Exploring a minibinder interface on a bacterial methyltransferase

The target is demethylrebeccamycin-D-glucose O-methyltransferase: MTMDTPFTDKYDKAFLLDAMMGPNAMRIMEEMAHDLPLSPGMRVLDLGCGMGISSILLAEKFDVTVFAADLWIAPAENAKRFASLGLGSQIFPFLVDATQEIPFAQDSFDMILSVDAYQYFGANETMLPKLLPLVKPGGHVAVAVPGFNQDFPEGGLPPEIRPYWTPEWYFYSPGWWRALWAKEPGLEITVLREMDSCQQAWDEWLKSPNPYAQGDRAMMDAGAGKYFNIIQLVGRKV

The starting binder has 77 residues: MTPEEEASRIAQNMLLRNLKEYQAADLDGEIAARKIDVILRELARGIKTNGDFDRLEDIRAGLTDEQKARLRELLAE

Co-folded model of the target and the binder:
């Protein structure tokens, strides 16, 4: 018996470093998707896909059809990237602002997935009711969001975080997210956990030439990362 | 206009904006055509699912003759 090498370990490292827009989303998606009921030919929405490395993982490892939605990266830019990898028939990019409307029909997707994006548009009571109609009966919503490994009282952020912190990070604890998702009667939470890939995904990001990775390096060098996690939530549509 | 009709109109406009992005992009013609066809499929899916045929004329005004013909095919499926 041999241990299977993660897909992410075998992927072109220079490509990943150039395409990262935060902690390595391909690694995070690989961990999240491992125990999800993904089967070849399923229609999935990758919501907030960035430059698409999470979508590439889904298409290549799980052979699903990926609707790759992002607000920032132009869909033609992503289409060119996916075509260069031979994935143009399998990953379909869209420009979508999830805070407005998501332009798909009722019951379109077997699963909606989001890595390091959901916190920006979903830290509220309104997003799940908007997403659930798009999910087929028995389908799932699965997100991986950066957050804190504990609650901090108001004004009590550690000094390693405080100089870098803004409310626009939308970092919350696992308990905070559980309490939010528990309010949605149309969804049954089936997974809530801190992801094992957190440290590795961060370490890989900090090697990126992306200017934002340089700023994040200063923060991590100050020790802020000991308070960070990546939180996986999975819910089944009921 | 109901909230449901308003949401559908916004969704259709977002799909049309995506279609125009692919038309205007510096992108290989076969790649662009494939992505436009996927958008036409999603437009048709939404129209059929919601029964929103009153929006159809406005949608068609934003399309080429070839795209209109393709949307007609998809709606008939």
């Amino acid at each position: 018996m041999t241990m299977d090498t993660p897909f992410t370990d075998k992927y072109d490292k220079a490509f990943l470093l150039d395409a990262m827009m935060g902690p390595n989303a391909m690694r995070i998606m690989e961990e999240m998707a491992h125990d999800l009921p993904l089967s070849p030919g399923m229609r999935v929405l990758d919501l907030g896909c960035g430059m698409g490395i999470s979508s590439i993982l889904l298409a290549e490892k799980f052979d699903v059809t990926v609707f790759a939605a992002d607000l920032w990266i132009a869909p033609a830019e992503n289409a060119k990237r996916f075509a260069s990898l031979g994935l143009g028939s399998q990953i379909f990019p869209f420009l979508v602002d999830a805070t407005q409307e998501i332009p798909f029909a009722q019951d379109s997707f077997d699963m909606i997935l989001s890595v390091d994006a959901y916190q920006y548009f979903g830290a509220n009571e309104t997003m799940l009711p908007k997403l659930l109609p798009l999910v087929k009966p028995g389908g799932h919503v699965a997100v991986a969001v950066p957050g804190f490994n504990q609650d901090f009282p108001e004004g009590g952020l550690p000094p390693e975080i405080r100089p870098y912190w803004t409310p626009e990070w939308y970092f919350y604890s696992p308990g905070w997210w559980r309490a939010l998702w528990a309010k949605e009667p149309g969804l049954e939470i089936t997974v809530l956990r801190e992801m094992d890939s957190c440290q590795q995904a961060w370490d890989e990001w900090l090697k990126s030439p992306n200017p934002y990775a340089q700023g994040d390096r200063a923060m991590m060098d100050a020790g802020a990362g000991k308070y960070f996690n990546i939180i996986q939530l999975v819910g089944r549509k009921v | 206009m109901t909230p449901e009709e308003e949401a559908s109109r916004i969704a259709q406009n977002m799909l049309l904006r995506n279609l125009k992005e692919y038309q205007a992009a510096d992108l290989d013609g076969e790649i662009a055509a494939r992505k436009i066809d996927v958008i036409l499929r999603e437009l048709a899916r939404g129209i059929k699912t919601n029964g929103d045929f009153d929006r159809l004329e406005d949608i068609r005004a934003g399309l080429t003759d070839e795209q209109k013909a393709r949307l007609r095919e998809l709606l008939a499926e």

The site centres on target strands carrying F67, F92 and F94, flanked by a helix bearing P75 to A83 and a loop that includes E101 to Q106. The binder covers it with two helices and their connecting loop. All structures and binding outcomes here are computed, not measured. Each variant is built on the best design so far and compared with it.

Binder K35, in the second helix, touches target A79 and P93 and hydrogen-bonds to the backbone of G88 and I91. How does K35W alter recognition of the target? Predicted recognition is about the same, so K35 stays. Tryptophan lies against target A79, G88, F92 and P93, perhaps making up in packing what it loses in hydrogen bonds.

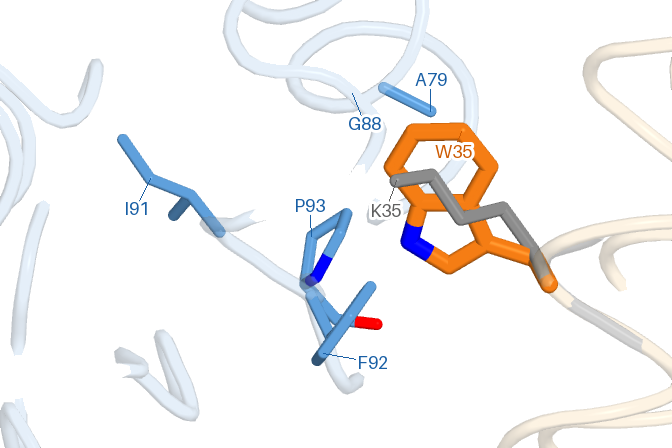
K35W beside target A79, G88 and I91 to P93, with the old side chain gray, the new one orange and target residues blue. These views use one predicted model apiece and draw its polar contacts as dashes; the text follows the consensus of the predictions, so the two can differ.

Further along that helix, binder G46 only grazes target A105. Does G46F make the association less stable? No, the modelled association becomes more stable, and F46 is carried forward. The ring meets target F104 and A105, probably covering nonpolar surface that glycine leaves open. Binder I39 also gains contact with target F94, and binder N50 hydrogen-bonds to the backbone of target Q106.

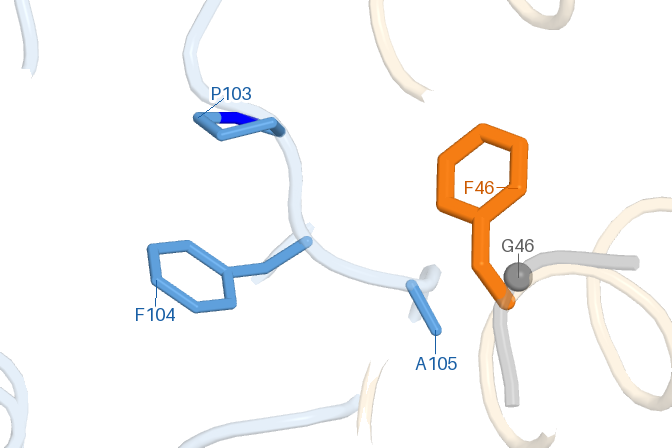
G46F with target P103, F104 and A105.

Binder E21, in the first helix, brushes target P75, while binder V38, in the second, rests on target F92. Is complex formation favoured or disfavoured by E21H/V38E? Neither, in the prediction, and the pair is dropped. Histidine contacts target P75 and A76 and hydrogen-bonds to the A76 backbone, while glutamate still meets F92. Binder I39 loses target F94. The replacements could each be neutral or could offset one another.

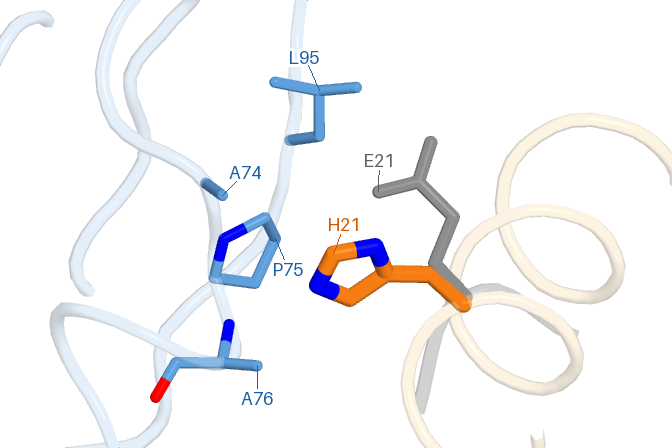
E21H with target A74, P75, A76 and L95.

In the first helix, binder L15 sits against target F94 and P103. Is L15I likely to make the binder stickier? No, predicted binding is essentially unchanged, and L15 stays. Isoleucine keeps only P103, but binder M14 and R17 pick up target L95, which may compensate for contacts lost here and elsewhere.

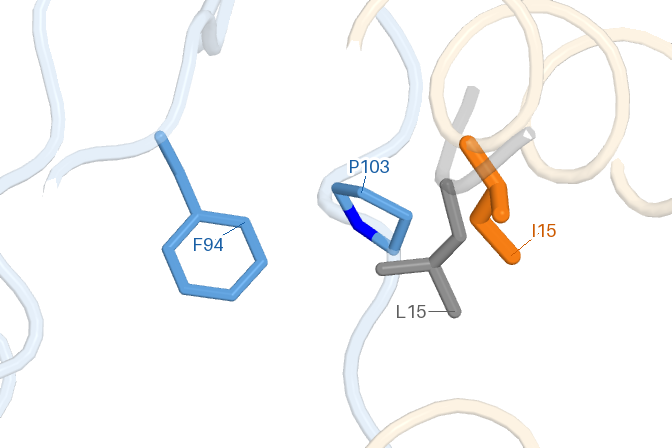
L15I with target F94 and P103.

Binder E42, in the second helix, forms a salt bridge with target R43 and leans on F67 and F104. Is E42G an improvement over the best design so far? No, it is a predicted step backward. Glycine makes no lasting target contact, and binder T49 and N50 lose their hold on the target loop. The missing charge pair and packing probably both matter, and glycine may also loosen the helix.

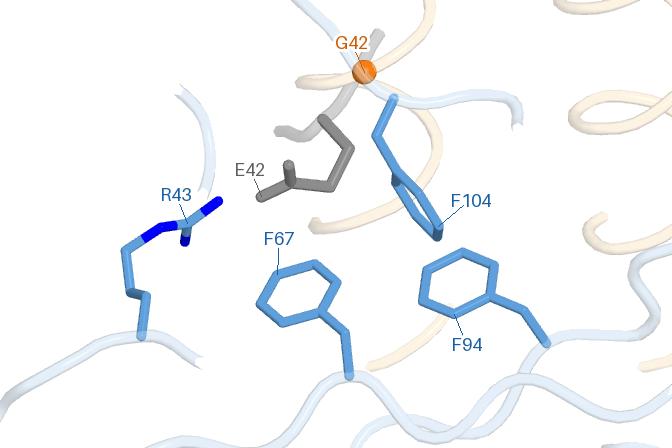
E42G with target R43, F67, F94 and F104.

Binder N18, in the first helix, nestles against target F94 and L95 and hydrogen-bonds to the L95 backbone. How does N18R alter recognition? Predicted recognition worsens sharply. Arginine retains a bond to that backbone, but the packing disappears and the binder sits differently on the target. The long side chain probably cannot fit where the compact amide does.

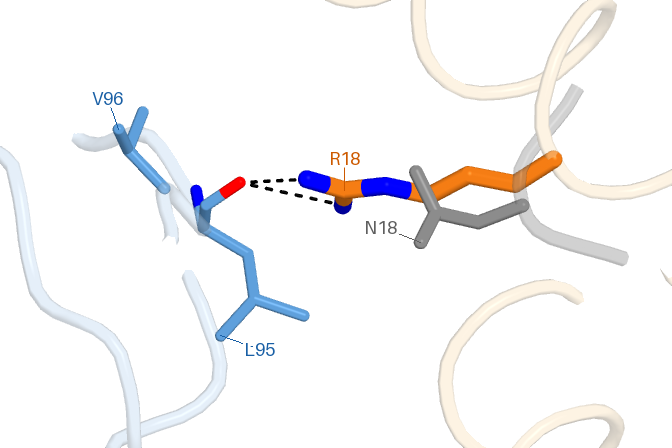
N18R with target L95 and V96, the old binder overlaid on the new pose.

In the second helix, binder I39 touches target F94, and binder R45 lies against target A105 and the similarly charged R43. Does I39W/R45D make the association less stable? Yes, the computed association is much less stable. Tryptophan still meets F94, but binder L15 no longer does, and aspartate scarcely reaches target A105 and forms no salt bridge with R43. Crowding at position 39 or lost reach at 45 could be responsible.

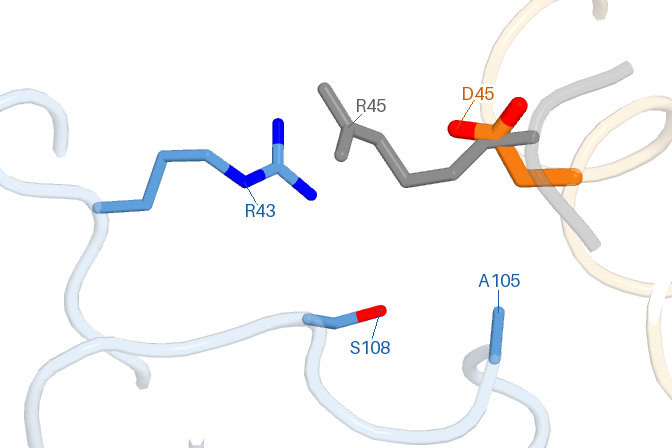
R45D with target R43, A105 and S108.

Binder M14, in the first helix, lies along target E101 and P103. Is complex formation favoured or disfavoured by M14Y? It is predicted to be strongly disfavoured. Tyrosine contacts target Q100 and E101 but gives up P103, suggesting that a rigid ring follows this loop less well than flexible methionine.

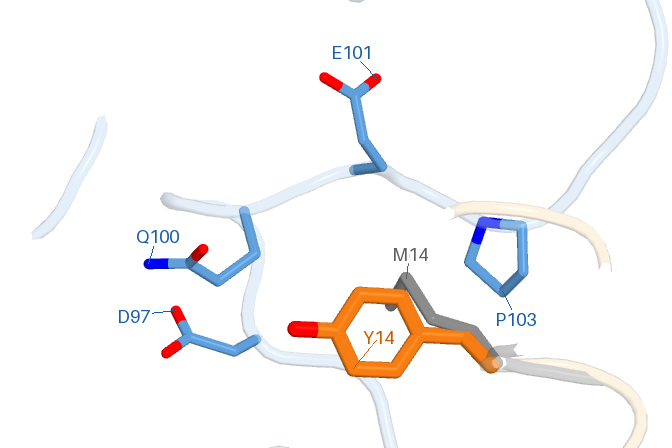
M14Y with target D97, Q100, E101 and P103.

Also in the first helix, binder A11 touches target P103, while binder N18 holds target F94 and L95. Is A11I/N18D likely to make the binder stickier? No, it is expected to be far less sticky. Isoleucine keeps P103, and aspartate keeps a backbone hydrogen bond to L95 but loses the packing. Binder F46 also loses target F104. Extra bulk at 11 and a charge beside nonpolar residues at 18 are both plausible causes that this variant cannot separate.

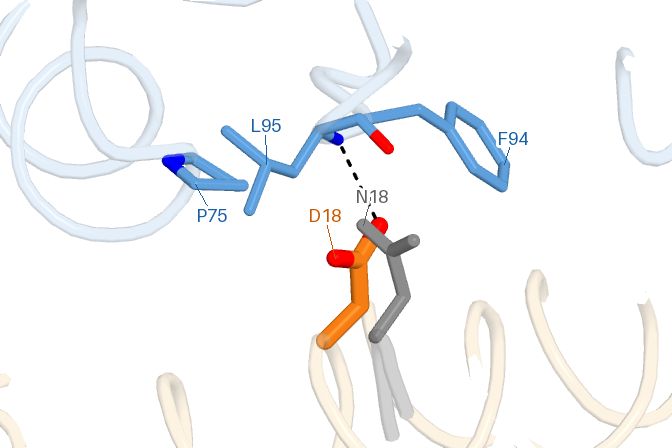
N18D with target P75, F94 and L95.

Binder F46 covers target F104 and A105. Is F46I an improvement over the best design so far? No, predicted binding is on par, and F46 stays. Isoleucine reaches the same residues, although binder R45 and T49 slip off target A105. Hydrophobic bulk seems to matter more here than an aromatic ring.

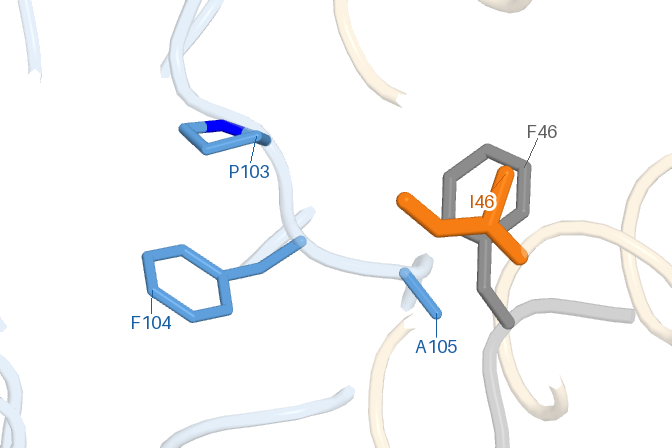
F46I with target P103, F104 and A105.

Binder A11 sets its methyl group against target P103. How does A11L alter recognition? Modelled recognition becomes much worse. Leucine still touches P103, while binder N50 loses its bond to target Q106. The contacts do not readily explain so large a drop, but a bigger side chain may push the helix away from the target loop.

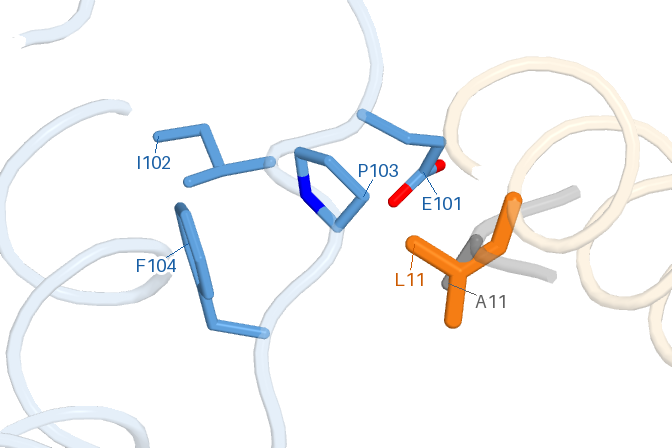
A11L with target E101, I102, P103 and F104.

Binder V38 rests on target F92. Does V38I make the association less stable? No, predicted stability is about the same, and V38 stays. Isoleucine meets the same ring with no changes elsewhere, so the extra carbon appears to add little.

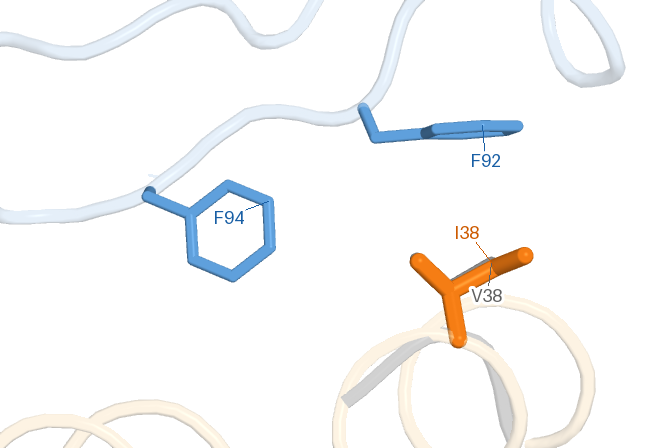
V38I with target F92 and F94.

Binder A11 and I39 contact target P103 and F94, respectively. Is complex formation favoured or disfavoured by A11S/I39V? It is favoured in the prediction, and both replacements join F46 in the best design so far. Each keeps its partner, while binder R17 and E21 gain target L95 and binder E42 gains target F94. Compact side chains may let the helices settle more snugly, though neither replacement can be credited alone.

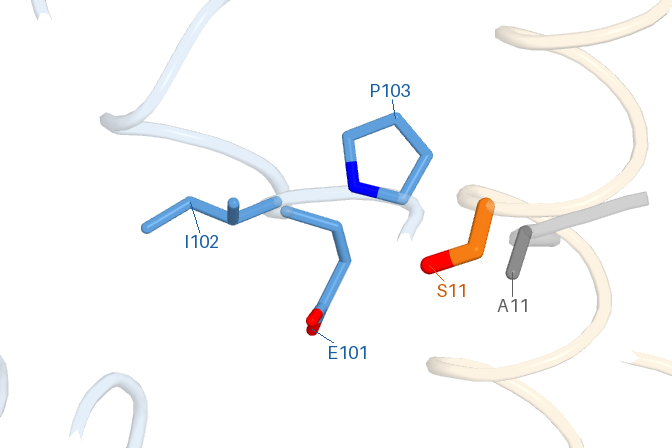
A11S with target E101, I102 and P103.

In the binder's connecting loop, L27 tucks against target A76 and K80. Is L27K likely to make the binder stickier? No, it is predicted to be far less sticky. Lysine finds no stable contact, and the binder adopts a different pose. A likely reason is that a nonpolar contact gives way to a positive charge near target K80.

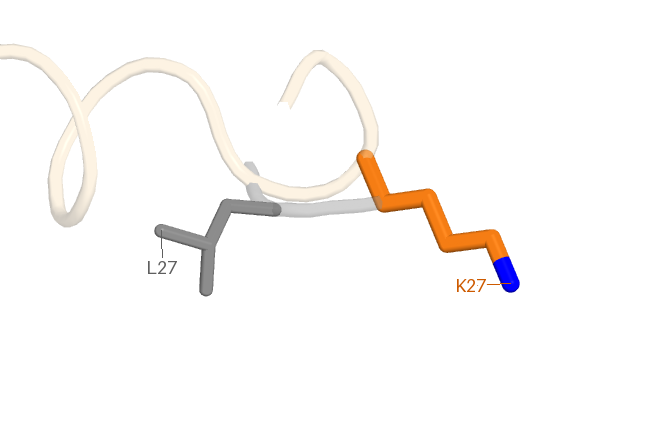
L27K with the old binder overlaid on the new pose and no target residue close enough to draw.

Binder L15 spans target F94 and P103, and binder V38 now touches target F92 and F94. Is L15G/V38M an improvement over the best design so far? No, it is a large step backward in computed binding. Methionine keeps both rings, but glycine hardly reaches P103, and binder S11 and M14 lose contacts with the target loop. A gap and a looser helix at position 15 seem the likelier cause, although neither replacement is tested alone.

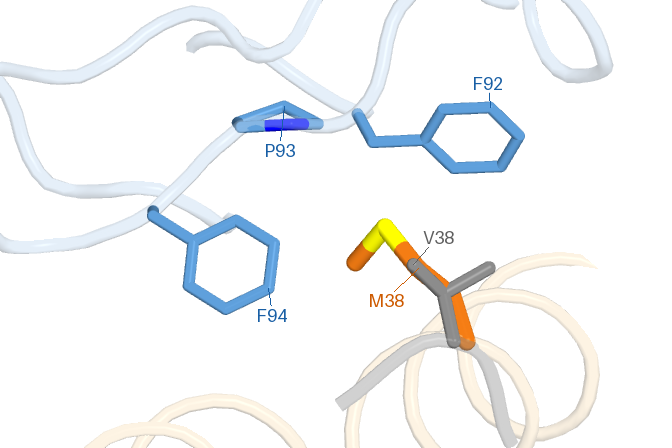
V38M with target F92, P93 and F94.

Binder F46 now sits against target P103 and F104. How does F46Y alter recognition? Predicted recognition is essentially unchanged, so F46 stays. Tyrosine keeps the same partners, suggesting there is room for its hydroxyl, though binder E21 loses target P75 and L95.

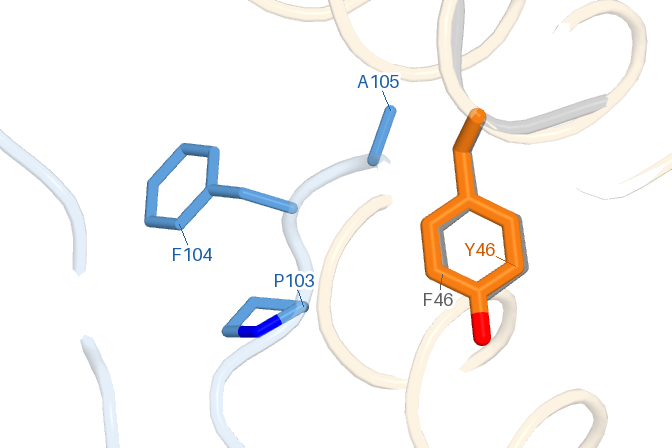
F46Y with target P103, F104 and A105.

The best design overall carries A11S/I39V/G46F and is predicted to bind far better than the start, with a confidently modelled interface.

Its sequence is: MTPEEEASRISQNMLLRNLKEYQAADLDGEIAARKIDVVLRELARFIKTNGDFDRLEDIRAGLTDEQKARLRELLAE

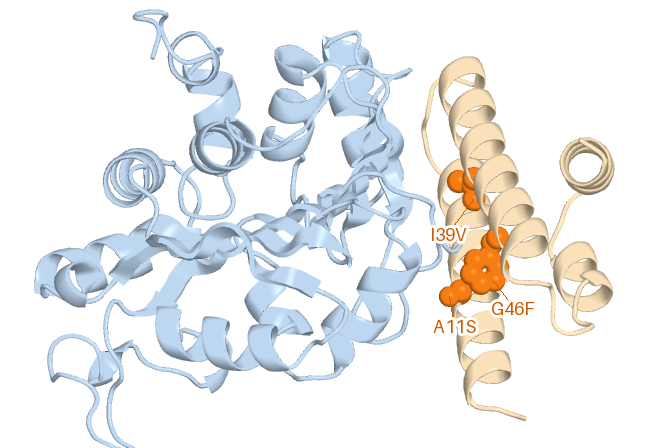
The final complex, with the target pale blue, the binder pale orange and the side chains from A11S/I39V/G46F as orange spheres.

For this target, the predictions favour a binder that covers the nonpolar surface around target F92, F94, P103 and F104 without crowding it. On the binder's first helix, that means a small residue at 11, flexible methionine at 14, leucine or isoleucine at 15, and asparagine at 18 to both pack and bond to the backbone of target L95. In the connecting loop, they favour leucine at 27 against the target helix.

On the binder's second helix, they favour glutamate at 42 opposite target R43 and a substantial hydrophobic side chain at 46, where phenylalanine, isoleucine and tyrosine fare alike. Valine at 39 does well alongside serine at 11, and positions 35 and 38 tolerate some variation. The predictions argue against bulk at 11, tyrosine at 14, arginine at 18, lysine at 27 and glycine at 42. Glycine at 15, aspartate at 18 or 45, and tryptophan at 39 are also suspect, though each appears only alongside another replacement.